User: How can a nanobody cover a mostly helical patch that mixes greasy leucine, phenylalanine and methionine side chains with acidic ones, whose burial calls for polar partners? The target is a bacterial PIN domain-containing protein.

Target: MNQEERNLIMNKYILDSSALLALFNLETGSDKVEELLPLSIMSTVNIAEVVAELDKKLNISFIQSKAMISASINKIVALDFDQAIEIGRLKKETEQFGLSLGDRACISLGLITGYPIYTADKIWAKLQLNCKIVLIR

Starting nanobody: QVQLVESGGGVVQPGRSLRLSCAASGFLIIFLLVGWYRQAPGKQRELVARISLTGSTINYADSVKGRFTISRDNSKNTMYLQMNSLKPEDTAVYYCAASYSLQARGDWDYWGQGTQVTVSS

Model: It has to combine nonpolar packing with hydrogen bonds. All structures and binding effects here are computed predictions, not measurements. Numbering is sequential along each chain, with no antibody scheme.

Initially, the binder's CDR1 loop rests against target L26, L58, I60, Q64 and M68. CDR2 surrounds target E34 with hydrogen bonds, and CDR3 covers the surface around target A71 and S72.

User: Would swapping the starting design for the L102A variant improve our hit?

Model: No, it is a predicted setback. In CDR3, L102 packs against target L23, F24 and S72, and its backbone hydrogen-bonds to S72. With alanine, no reliable pose emerges, suggesting that a methyl group is too small for this nonpolar surface. The start remains the running best.

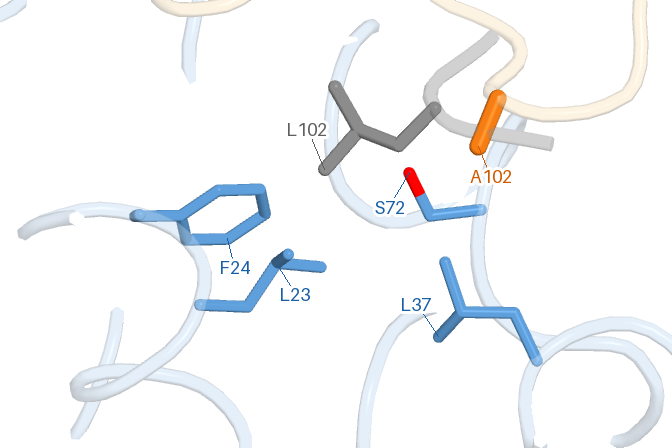
L102A beside target L23, F24, L37 and S72, with the old side chain gray, the new one orange and target residues blue. Each close-up shows one of several predicted models, with close polar atoms joined by dashes; some don't hold up in repeat predictions, and the text doesn't count them.

User: Report the expected outcome of T54S, S56R and R105T relative to the running best.

Model: Binding is likely comparable, so the edits are not kept. In CDR2, S54 preserves threonine's hydrogen bonds to target E34 but loses its packing against S30 and E34. R56 trades a hydrogen bond to E34 for a salt bridge with target D31. In CDR3, T105 loses a glancing contact with target P38. Gains and losses may cancel.

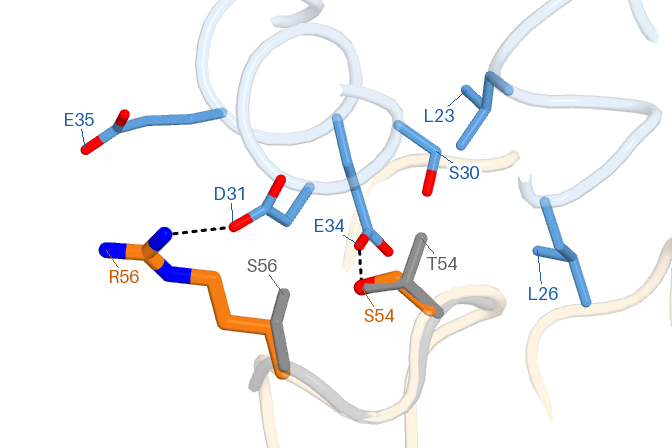
T54S and S56R near target S30, D31 and E34.

User: What consequence do G26H, L53R and S101T have for binding?

Model: Predicted binding becomes far weaker. In the running best, G26 in CDR1 grazes target Q64, L53 in CDR2 sits against target L23 and L26, and S101 in CDR3 hydrogen-bonds to the backbone of target A71. The variant cannot be placed confidently. A charge between leucines is a plausible cause, but this trial does not isolate it.

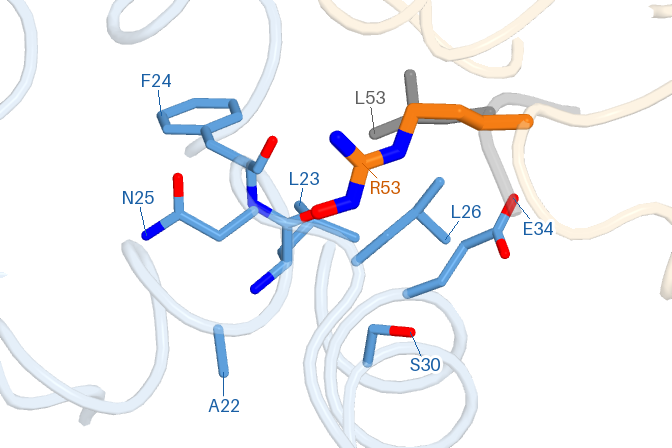
L53R near target L23, L26 and E34.

User: Is the T54S, Q103G, R105T variant predicted to bind more strongly?

Model: No, it appears to bind more weakly, with no dependable pose. Q103 in CDR3 normally lies against target L37 and S72 and hydrogen-bonds to the S72 backbone. Glycine removes that side chain and may loosen the loop. The other two edits are tolerated alongside S56R, which points toward Q103G without proving it responsible.

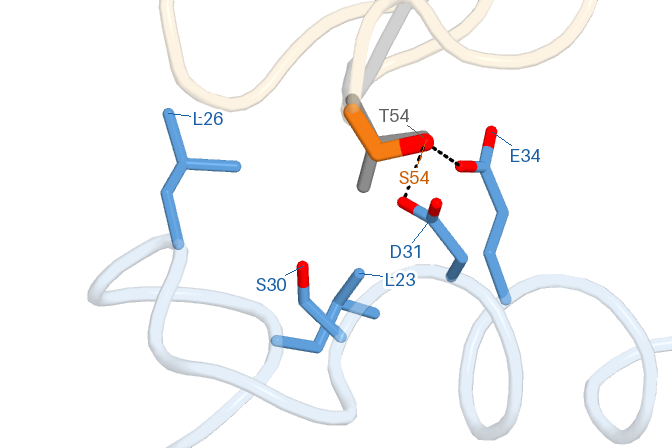
T54S near target S30, D31 and E34.

User: With R105Y, does the binder become less sticky toward the target?

Model: No, it is predicted to become stickier, and this variant is now the running best. Arginine only brushes target P38 and tyrosine makes no lasting contact, so contacts at this position do not explain the gain. Nearby, the binder's L102 now lies against target L37 and S72, and its Q103 reaches P38.

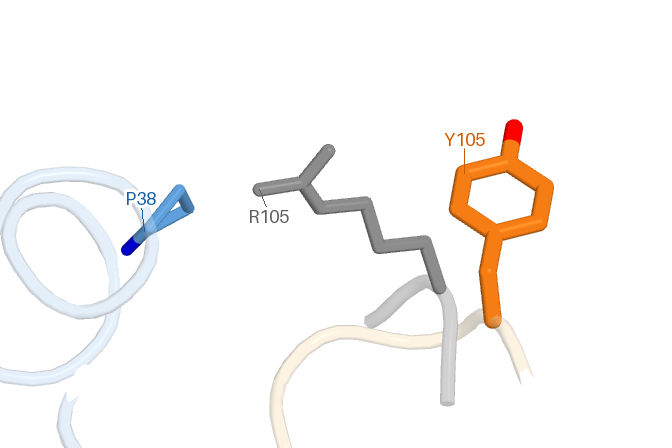
R105Y near target P38.

User: Would swapping the running best for the T54S, S101G, L102I variant improve our hit?

Model: No, a setback is expected. S54 retains its hydrogen bonds to target E34, but G101 loses the bond to target A71, and I102 packs against target L37 and P38, leaving S72. Elsewhere, binder S56 loses its bond to E34 and Q103 its packing against P38. A new backbone bond from binder G26 to target Q64 apparently does not compensate.

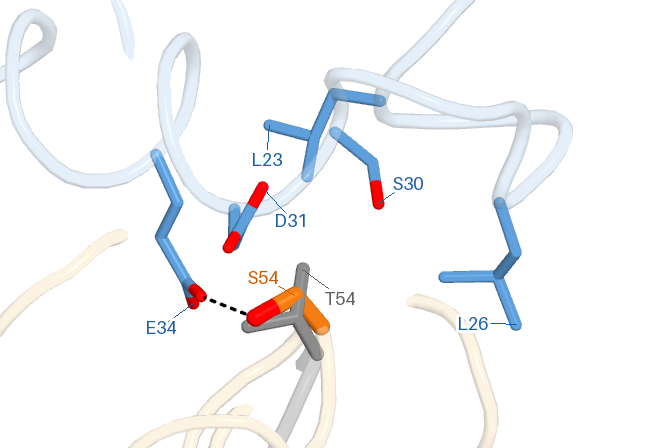
T54S with target L26, S30 and E34.

User: Report the expected outcome of I29F with Q103G.

Model: Binding is likely much impaired relative to the running best, and the pose is uncertain. I29 in CDR1 has no stable contact to lose, whereas Q103 hydrogen-bonds to the backbone of target L37 and S72 and packs against L37 and P38. Glycine again looks costly here, though the bulkier F29 could contribute.

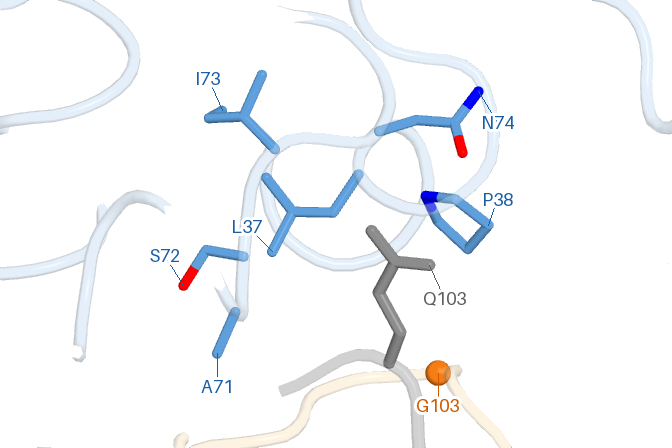
Q103G near target L37, P38 and S72.

User: What do F27Y, F31Y and L102F do to binding?

Model: It becomes far weaker in the prediction, with no convincing pose. The two CDR1 phenylalanines share target I60 and M68, and F31 also reaches F24 and L58. Tyrosines might bury hydroxyls without partners there, while a ring at binder position 102 might crowd target L37 and S72. These effects cannot be separated.

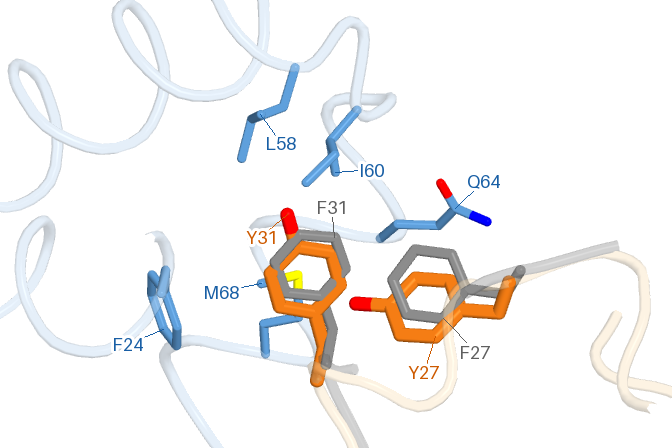
F31Y and F27Y near target F24, L58, I60, Q64 and M68.

User: Is the T54M, S56G, Y100D variant predicted to bind more strongly?

Model: No, it appears to bind far more weakly and has no reliable placement. The CDR2 edits remove two hydroxyls that hydrogen-bond to target E34. In CDR3, Y100D replaces a ring lying on target A67 and M68 with a short, charged group. Either kind of mismatch could hurt.

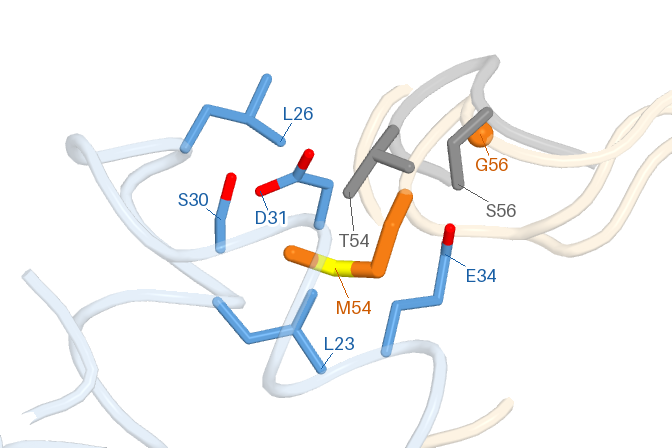
T54M and S56G near target S30, D31 and E34, with the variant laid onto the earlier design's pose.

User: With L53R and T54M, does the binder become less sticky?

Model: Yes, it is predicted to be much less sticky, without a settled pose. Arginine brings charge to where leucine meets target L23 and L26, and methionine cannot reproduce threonine's side-chain hydrogen bond to target E34. Both edits recur from earlier losing trials, but neither is tested alone.

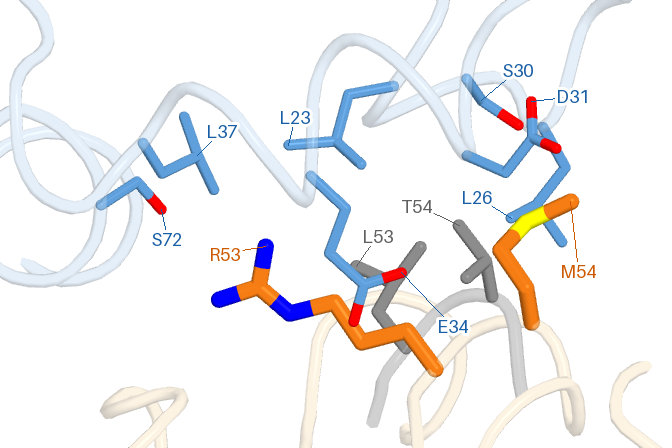
T54M and L53R near target L23, L26, S30 and E34.

User: Would adopting L53H and L102N improve our hit?

Model: No, the prediction is a large setback. Binder L53 covers target L23 and L26, while L102 meets target L37 and S72. With both made more polar, no trustworthy pose remains, probably because leucine-against-leucine packing is lost.

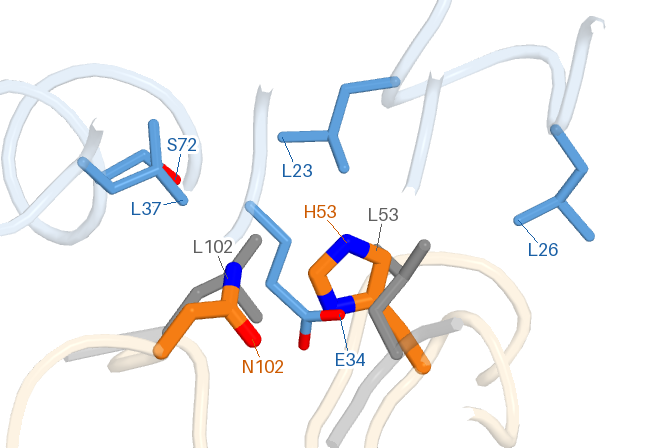
L53H and L102N near target L23, L26, L37 and S72.

User: Report the expected outcome of F31W with T54N.

Model: Binding is likely far poorer than for the running best, and the pose is unresolved. Tryptophan may be too large for the space F31 occupies among target F24, L58, I60 and M68. Asparagine can donate hydrogen bonds, but perhaps not with threonine's geometry toward target E34. Either edit could be responsible.

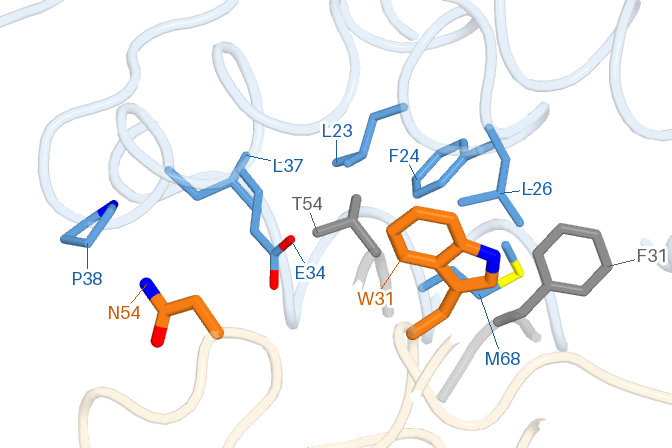
F31W and T54N near target F24, E34 and M68.

User: What consequence does Q103I have for binding?

Model: Essentially none is predicted, so the running best stays. Isoleucine gives up glutamine's hydrogen bonds to the backbone of target L37 and S72 but still packs against L37 and P38. Together with the glycine trials, this suggests that filling the space matters more than making those bonds.

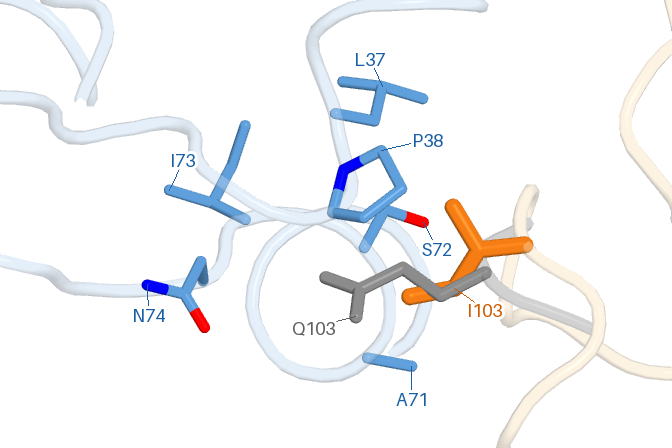
Q103I near target L37, P38 and S72.

User: Is the Y100W, Q103Y variant predicted to bind more strongly?

Model: Yes, it appears to, and it becomes the running best. W100 keeps the packing against target A67 and M68 and the backbone bond to S72, and also reaches Q64. Y103 loses glutamine's hydrogen bonds but spreads over target L37, P38 and S72. Broader aromatic coverage may explain the gain, which belongs to the pair.

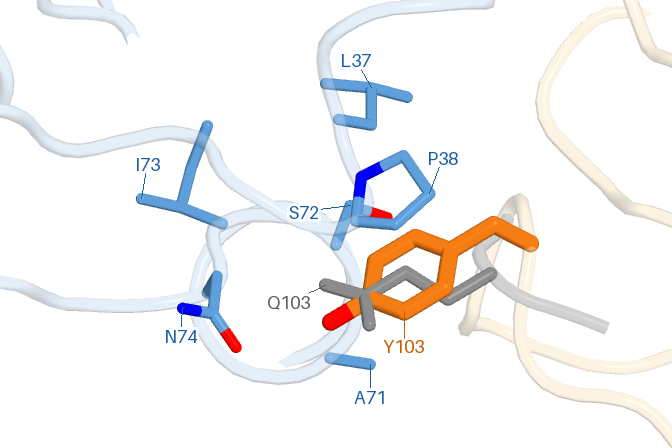
Q103Y near target L37, P38 and S72.

User: With I29R, W100Y and Y105T, does the binder become less sticky?

Model: No, it is modelled as stickier, and all three edits carry forward. Unlike isoleucine, R29 lightly brushes target F24, N25 and L58. The restored Y100 keeps target A67 and M68 but loses Q64 and the backbone bond to S72. Position 105 still has no steady partner.

The pose also shifts. Binder I30 gains target M68, and binder L32 gains L37 and S72, while F27 leaves target Q64 and M68, and F31 leaves target F24. This repacking may be the benefit, but no single edit can be credited.

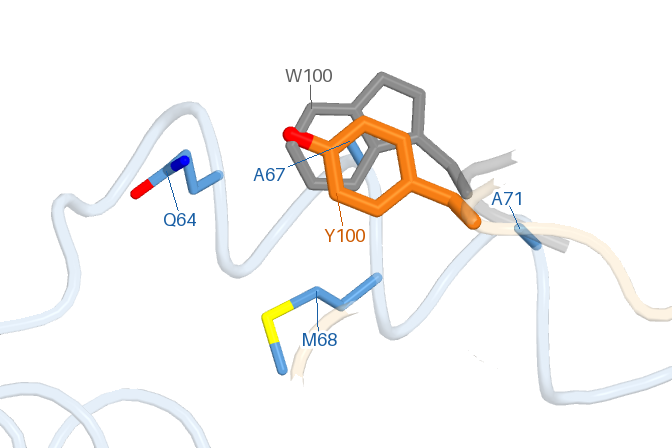
W100Y near target Q64, A67, M68 and A71.

User: Would swapping the running best for the F27Y, S56Y variant improve our hit?

Model: No, it is predicted to be a lateral change and is not kept. F27 only skims target L58 and I60, whereas Y27 settles against L58. S56, now just grazing target D31 and E34, becomes a tyrosine that packs against and hydrogen-bonds to target E35. The added contacts bring no evident advantage.

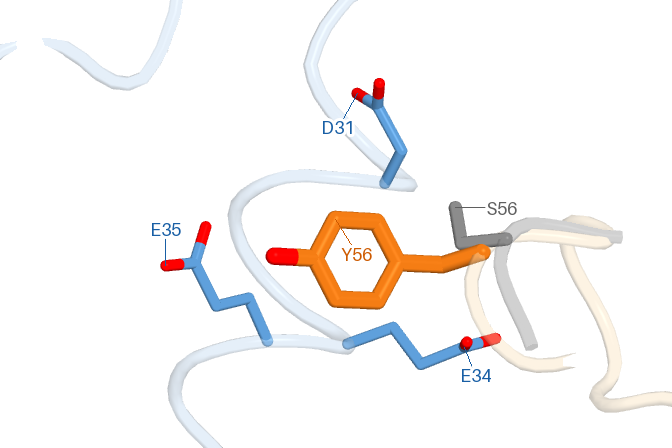
S56Y near target D31, E34 and E35.

User: Which design is best overall, and what does this target want from a binder?

Model: The best carries I29R, Q103Y and R105T relative to the start. It is predicted to bind far better than the start, with a confidently modelled interface.

Final nanobody: QVQLVESGGGVVQPGRSLRLSCAASGFLRIFLLVGWYRQAPGKQRELVARISLTGSTINYADSVKGRFTISRDNSKNTMYLQMNSLKPEDTAVYYCAASYSLYATGDWDYWGQGTQVTVSS

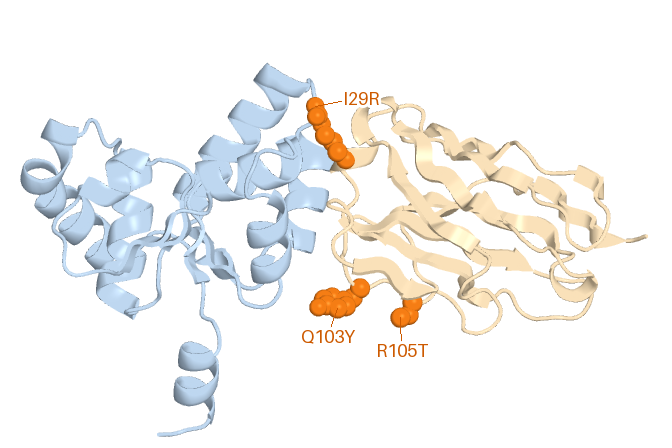
The whole final complex, with the target pale blue, the binder pale orange and side chains that differ from the start as orange spheres.

The predictions favor small hydroxyl side chains, S52 and T54, hydrogen-bonding to target E34, with nonpolar packing alongside. Binder L53 covers target L23 and L26, I30 meets target I60 and M68, and L32 and L102 meet target L37. They also favor an aromatic ring at binder position 100 over target A67 and M68, and a substantial side chain at 103, where glutamine, isoleucine and tyrosine all serve. Binder positions 56 and 105 accept varied chemistry.

They disfavor shrinking L102 to alanine. Less certainly, because the edits come in combinations, they argue against polar or charged replacements for L53 and L102, aspartate at 100, glycine at 101 or 103, losing the hydroxyl at 54, and enlarging F31.